# A nanobody interface on an HNH nuclease domain-containing protein

A loop cysteine, the second of a Cys-X-X-Cys motif, marked the site where a nanobody met its target, an HNH nuclease domain-containing protein. All structures and changes in binding described here were computed, not measured.

Target sequence: MIGGPNEMNKRKRRDDALYRKNRLPAYERAGGLCENCGAPAAEIHHIVFRSHCGTSDLDNLIVLCRDCHERAHGPDAKSMRERFKQIRREDSYV

Starting nanobody, numbered sequentially along the chain: EVQLLESGGGEVQPGGSLRLSCAASGFTLDDYLMSWYRQAPGKQREWVSTIWIDGSTSYAESVKGRFTISRDNAKNTLYLQMSSLRAEDTAVYYCAKAERTRVRGRIVREWYWGQGTLVTVKP

The binder's CDR2 and framework Trp47 covered the loop around this cysteine, target Cys37. CDR3 lay along target residues Pro25 to Leu33 and reached Asp91 and Val94 at the target's C-terminal end.

## CDR3 along the target's helices

The first step put lysine in place of Arg109 and tyrosine in place of Trp111. Arg109 had formed a backbone-to-backbone hydrogen bond with target Glu28 and lain against Ala30 and Gly31, while Trp111 had hydrogen-bonded to the target's Gly31 backbone and touched its Leu33. The predicted effect was strongly unfavorable for binding. No reliable pose emerged, and neither substitution could be blamed separately.

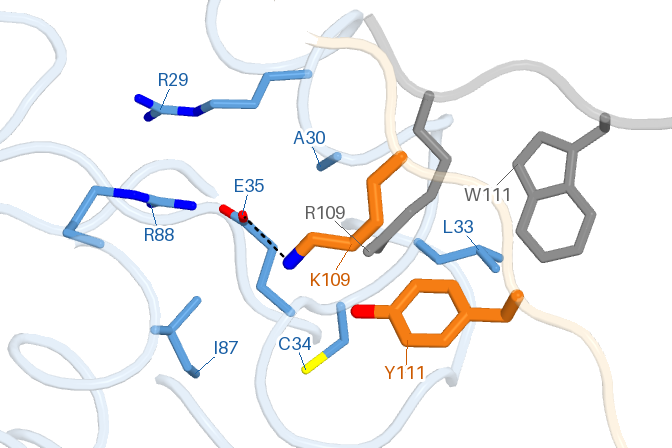
Lysine in place of Arg109 and tyrosine in place of Trp111 near target Ala30 and Leu33, with old side chains gray, new ones orange and target residues blue. The close-ups each come from a single predicted structure, whose polar contacts are dashed; only those that persist from model to model count as bonds in the text.

The next step placed histidine at binder position 100 and glutamine at 109. Arg100 had formed a salt bridge with target Asp91 and touched Val94, close to the like-charged Arg88; Arg109 had run along target Glu28, Ala30 and Gly31. With this pair, the modelled complex seemed far more loosely bound. The binder could not be placed with confidence, perhaps because both replacements lacked arginine's reach and dependable charge.

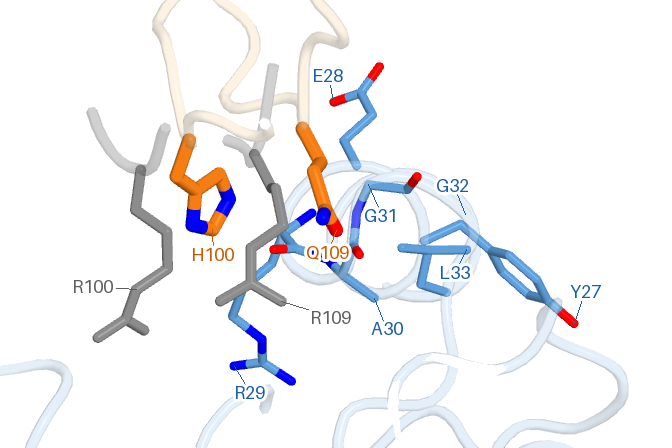
Histidine in place of Arg100 and glutamine in place of Arg109, overlaid on the earlier pose near target Glu28, Ala30 and Gly31.

Aspartate in place of Ile107, tryptophan in place of Val108 and valine in place of Trp111 were evaluated together. On the target, Ile107 had rested against Arg29, Asp91 and Val94, Val108 had grazed Glu28 and Arg29, and Trp111 had met Gly31 and Leu33. This binder was predicted to bind much more weakly than the running best. Its pose was uncertain; a carboxylate beside target Asp91 was one plausible cause.

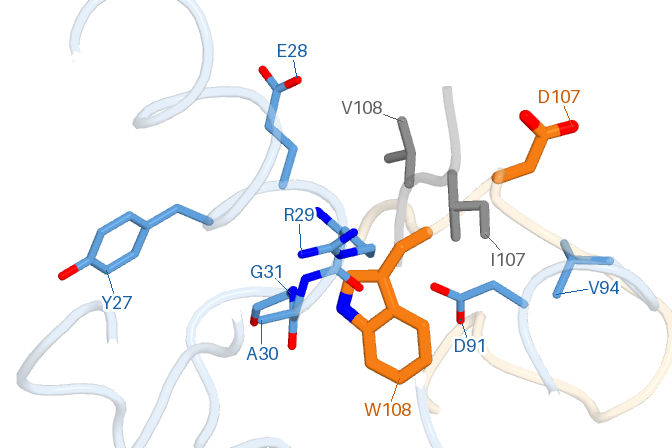
Aspartate in place of Ile107 and tryptophan in place of Val108, overlaid on the earlier pose near target Glu28, Arg29 and Asp91.

Leucine in place of Trp111 removed the indole that had contacted target Gly31 and Leu33. The binder bearing it was predicted to engage the target more tightly than the running best did, and it was carried forward. Leu111 lost the hydrogen bond and only brushed target Leu33, while binder Ser58 settled against target Cys37. These contacts did not readily explain the gain.

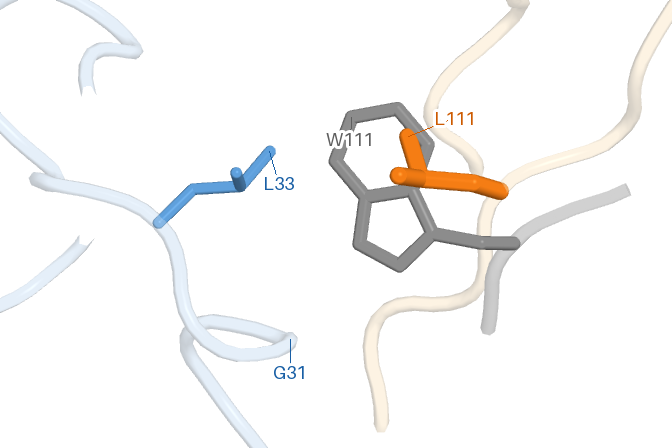
Leucine in place of Trp111, beside target Gly31 and Leu33.

Proline in place of Arg106 changed a residue that had leaned on target Pro25. The computed effect on binding was strongly unfavorable. No dependable pose remained, possibly because proline, which restricts the backbone and lacks an amide hydrogen, distorted CDR3.

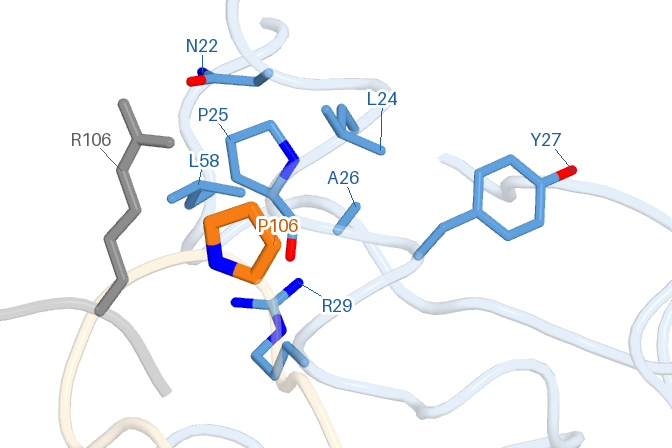
Proline in place of Arg106, overlaid on the earlier pose near target Pro25 and Leu58.

## The cysteine loop and the CDR3 flank

Aspartate in place of Ser58 altered a residue that had touched target Cys37 and hydrogen-bonded to its backbone. With this substitution, the modelled complex seemed far more loosely bound. The pose was unresolved. Charged aspartate cannot donate a hydrogen bond as a hydroxyl can, which may have mattered in this background.

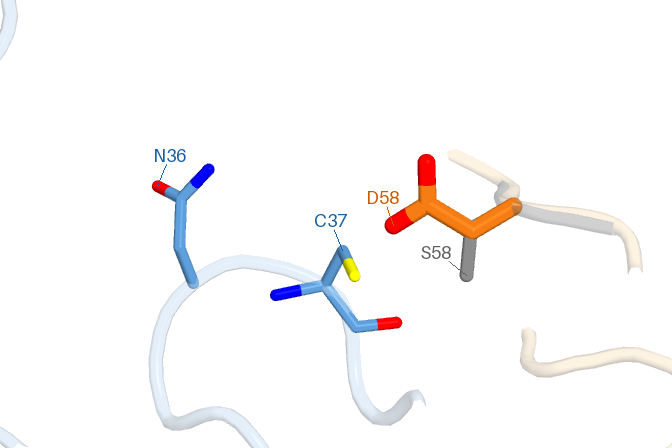
Aspartate in place of Ser58, overlaid on the earlier pose near target Asn36 and Cys37.

Glycine in place of Arg100 was evaluated with lysine in place of Arg109. The former arginine had contacted target Asp91 and Val94, the latter Glu28, Ala30 and Gly31. This binder was expected to bind much more weakly than the running best. It had no trustworthy pose. Glycine could not keep the salt bridge, although a change at 109 was again a competing explanation.

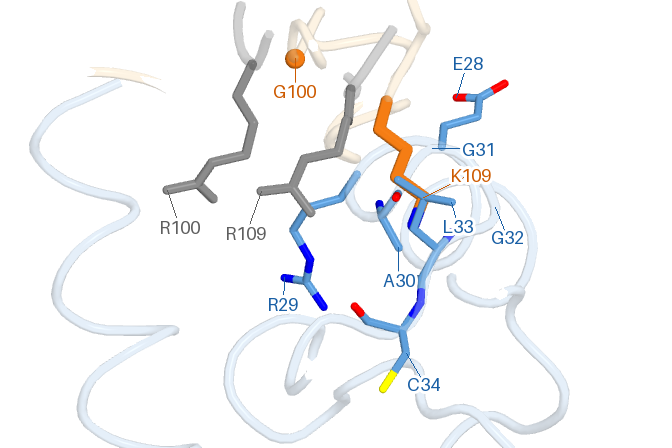
Lysine in place of Arg109 and glycine in place of Arg100, overlaid on the earlier pose near target Glu28, Ala30 and Gly31.

Serine in place of Thr50, which had rested on target Gly38, accompanied isoleucine in place of Leu111, which had grazed target Leu33. The binder bearing both was predicted to engage the target more tightly than the running best did, and both were kept. Ser50 only skimmed target Cys37 and Gly38, whereas Ile111 sat against target Leu33. A closer hydrophobic fit may have helped, but neither substitution was isolated.

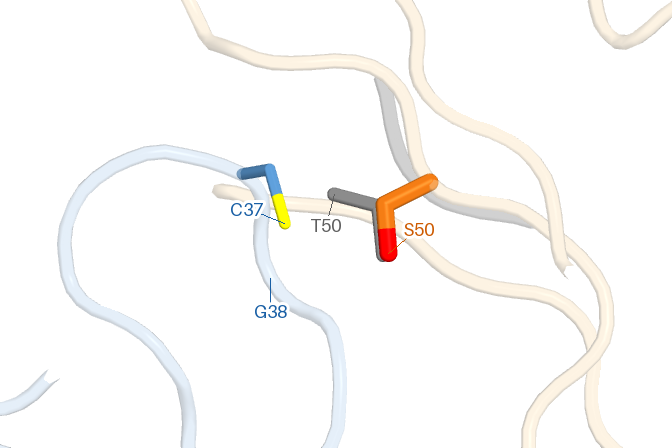
Serine in place of Thr50, beside target Cys37 and Gly38.

The following step put threonine in place of Trp52, lysine in place of Arg100 and tyrosine in place of Arg106. On the target, Trp52 had covered Glu35 through Gly38, Arg100 had met Asp91 and Val94, and Arg106 had touched Pro25 and paired with Glu28. The predicted effect was favorable for binding, and all three were carried forward.

Thr52 touched only target Cys37. Lys100 formed salt bridges with target Glu35 and Asp91, and Tyr106 lay against target Pro25 and Leu58. Binder Trp47 and Arg109 gained hydrogen bonds to the target backbone at Gly38 and Ala30, respectively. Better charge pairing, an aromatic ring on a nonpolar patch and less bulk over the loop could each have contributed.

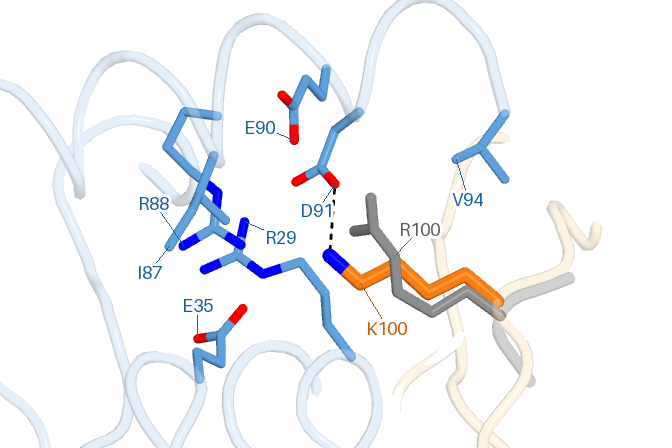
Lysine in place of Arg100, among target Glu35, Arg88, Asp91 and Val94.

## CDR2 and the target's C-terminal end

Threonine in place of Ser50, arginine in place of Thr52 and lysine in place of Arg102 came next. Ser50 had by now hydrogen-bonded to the target's Gly38 backbone, Thr52 had touched its Cys37, and Arg102 had bonded to its backbone at Asp91 and Val94. With these substitutions, the modelled complex seemed far more loosely bound. Arg52 bonded to the target's Asn36 backbone but approached its positively charged Arg83. Lys102 merely touched target Val94, and binder Trp47 and Ser58 lost their hydrogen bonds to the loop. Both repulsion and lost bonds were plausible causes.

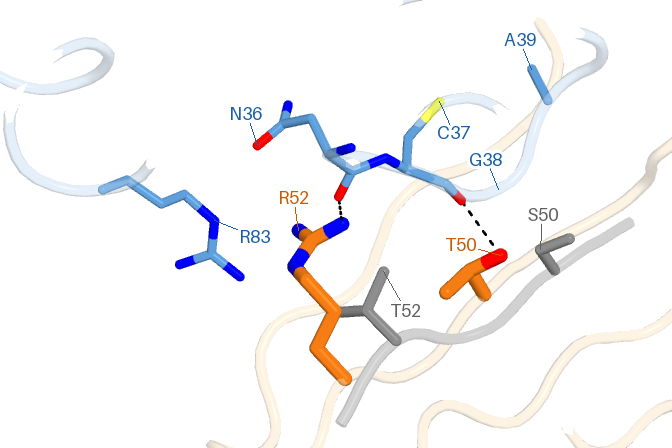
Arginine in place of Thr52 and threonine in place of Ser50, near target Asn36, Cys37 and Arg83.

Arginine in place of Thr52 was then evaluated with aspartate in place of Ser58; both old residues had contacted target Cys37. This binder was predicted to bind more weakly than the running best. Arg52 again neared target Arg83, while Asp58 traded the hydrogen bond for a salt bridge with target Arg71, apparently too little compensation.

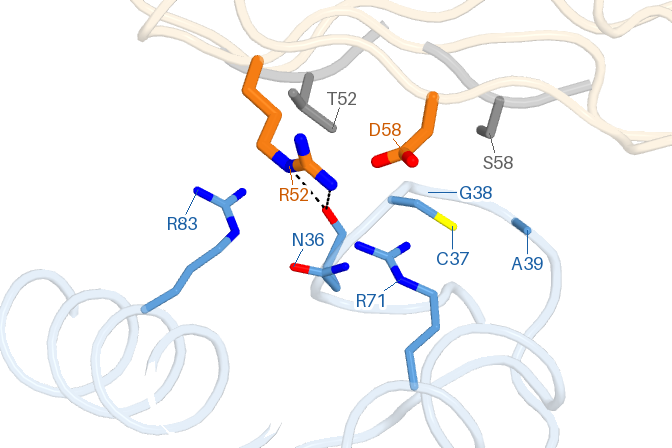
Arginine in place of Thr52 and aspartate in place of Ser58, near target Cys37, Arg71 and Arg83.

Another step tested arginine in place of Thr52 alone, at the contact with target Cys37. The binder bearing it was expected to engage the target much less tightly than the running best did. Arg52 bonded to the target's Asn36 backbone but lay near its Arg71, and binder Trp47 and Ser50 lost their hydrogen bonds to target Gly38. A long cation probably suited this positive neighborhood poorly. The preceding step's smaller loss suggested that Asp58 had partly offset the penalty.

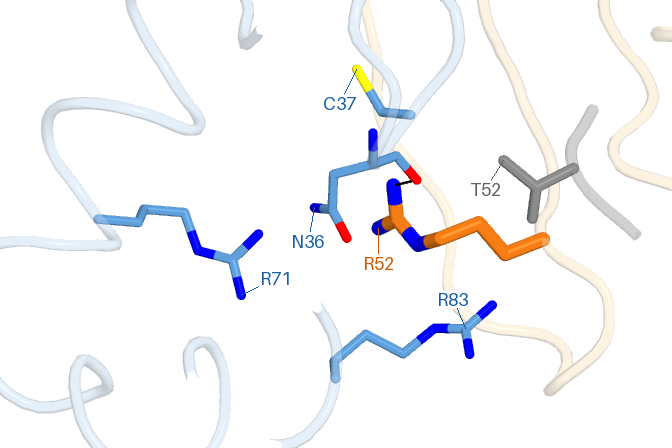
Arginine in place of Thr52, near target Asn36, Cys37, Arg71 and Arg83.

Arginine in place of Thr52 was also paired with lysine in place of Arg102, changing the respective contacts with target Cys37 and with target Asp91 and Val94. The computed effect was strongly unfavorable for binding. Arg52 sat near target Arg83, and Lys102 kept the hydrogen bond to Val94 but not to Asp91. Since Arg52 alone had been very costly, the lysine's share remained unclear.

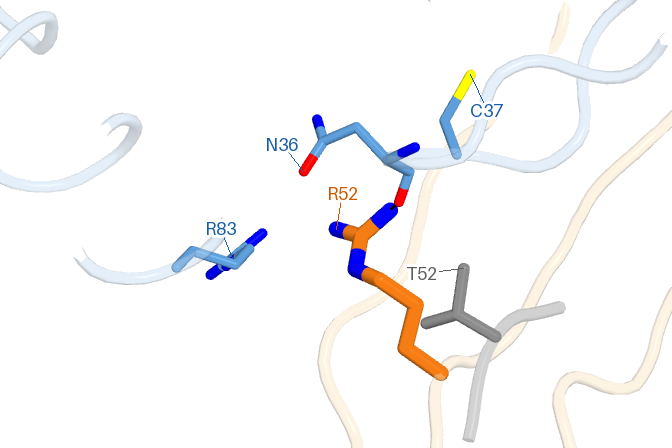
Arginine in place of Thr52, near target Asn36, Cys37 and Arg83.

A further step put glutamate in place of both Asp54 and Thr101, and methionine in place of Ile107. On the target, Asp54 had formed a salt bridge with Arg83, Thr101 had grazed Val94, and Ile107 had touched Arg29, Asp91 and Val94. With these substitutions, the modelled complex seemed far more loosely bound. Glu54 found no steady partner, Glu101 remained peripheral, and Met107 contacted only target Arg29, adding a backbone hydrogen bond. Binder Tyr106 also left target Pro25 and Leu58. The lost salt bridge and looser CDR3 packing may both have counted.

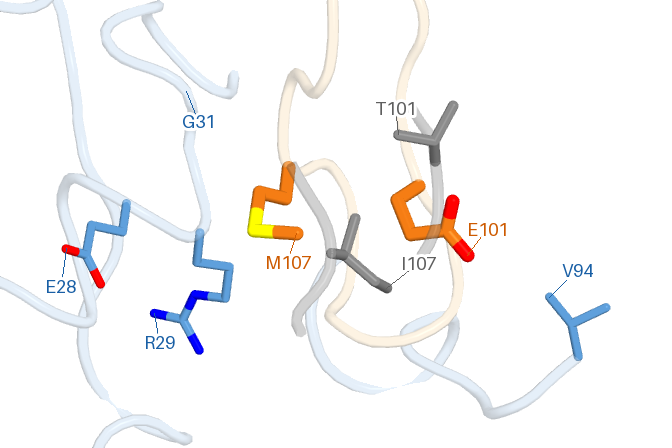
Methionine in place of Ile107 and glutamate in place of Thr101 near target Arg29 and Val94, with the old binder overlaid on the new pose.

Isoleucine in place of Thr52, the neighbor of target Cys37, was evaluated next. This binder was predicted to bind about as strongly as the running best, which was retained. Ile52 kept that contact, and binder Leu33 met target Leu33. A compact, branched shape therefore seemed more relevant here than threonine's hydroxyl.

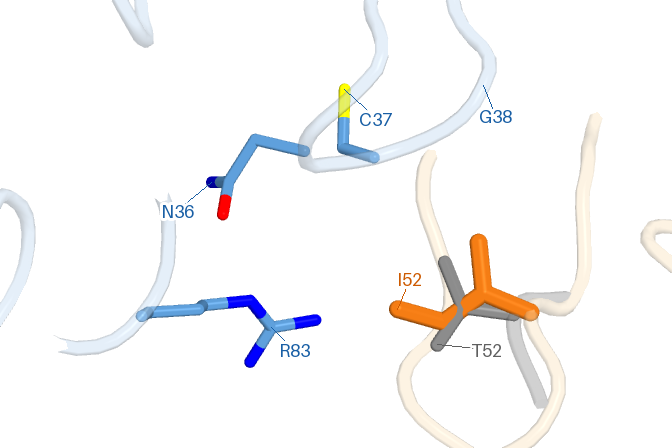
Isoleucine in place of Thr52, near target Asn36, Cys37 and Gly38.

Aspartate in place of Ser58, lysine in place of Arg102 and arginine in place of Val108 were then combined. On the target, Ser58 had bonded to Cys37, Arg102 had bonded to Asp91 and Val94, and Val108 had skimmed Glu28 and Arg29. The binder bearing them was predicted to engage the target much less tightly than the running best did. In a shifted pose, Asp58 paired with target Arg71, Lys102 held only target Val94, and Arg108 touched target Glu28. Binder Arg109 gained a salt bridge with target Glu35, but Trp47 and Ser50 lost their hydrogen bonds to target Gly38. The new charge pairs apparently did not repay the lost backbone contacts.

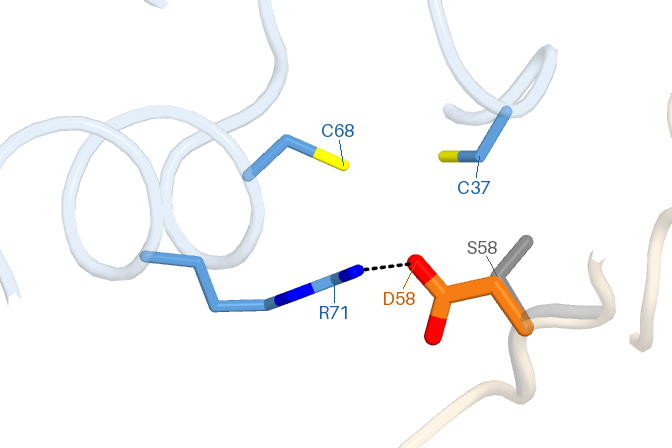
Aspartate in place of Ser58 near target Cys37, Cys68 and Arg71, with the old binder overlaid on the new pose.

## The whole interface

The best design carried Ser50, Thr52, Lys100, Tyr106 and Ile111. It was predicted to bind far more strongly than the starting nanobody, through a confidently modelled interface.

Final sequence: EVQLLESGGGEVQPGGSLRLSCAASGFTLDDYLMSWYRQAPGKQREWVSSITIDGSTSYAESVKGRFTISRDNAKNTLYLQMSSLRAEDTAVYYCAKAEKTRVRGYIVREIYWGQGTLVTVKP

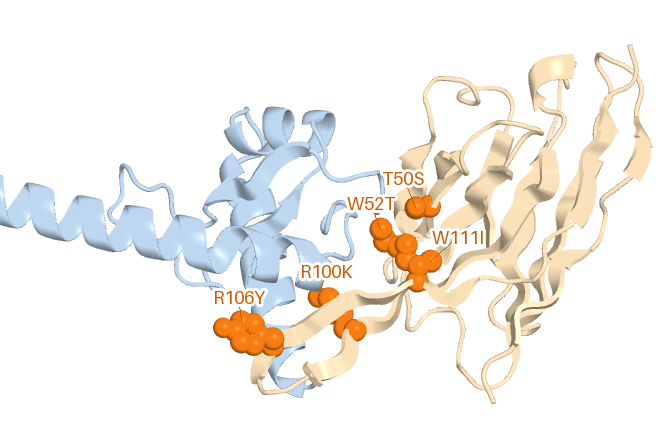
The whole final complex, with the target pale blue, the binder pale orange and side chains that differ from the start as orange spheres.

At the cysteine loop, the predictions favored hydrogen bonds to the target backbone, from binder Trp47 and Ser50 to Gly38 and from binder Ser58 to Cys37. They also favored a compact, branched residue at binder position 52, with Asp54 facing target Arg83.

In CDR3, the favored design set Lys100 between target Glu35 and Asp91, an aromatic residue at 106 on target Pro25 and Leu58, and an aliphatic one at 111 on target Leu33. It retained Arg102 and Arg109 for backbone contacts and Ile107 for packing, although none of these three was changed alone. The predictions argued against arginine at 52, proline at 106 and, except alongside Arg52, aspartate at 58, and more broadly against trading the hydrogen bonds to target Gly38 for new salt bridges.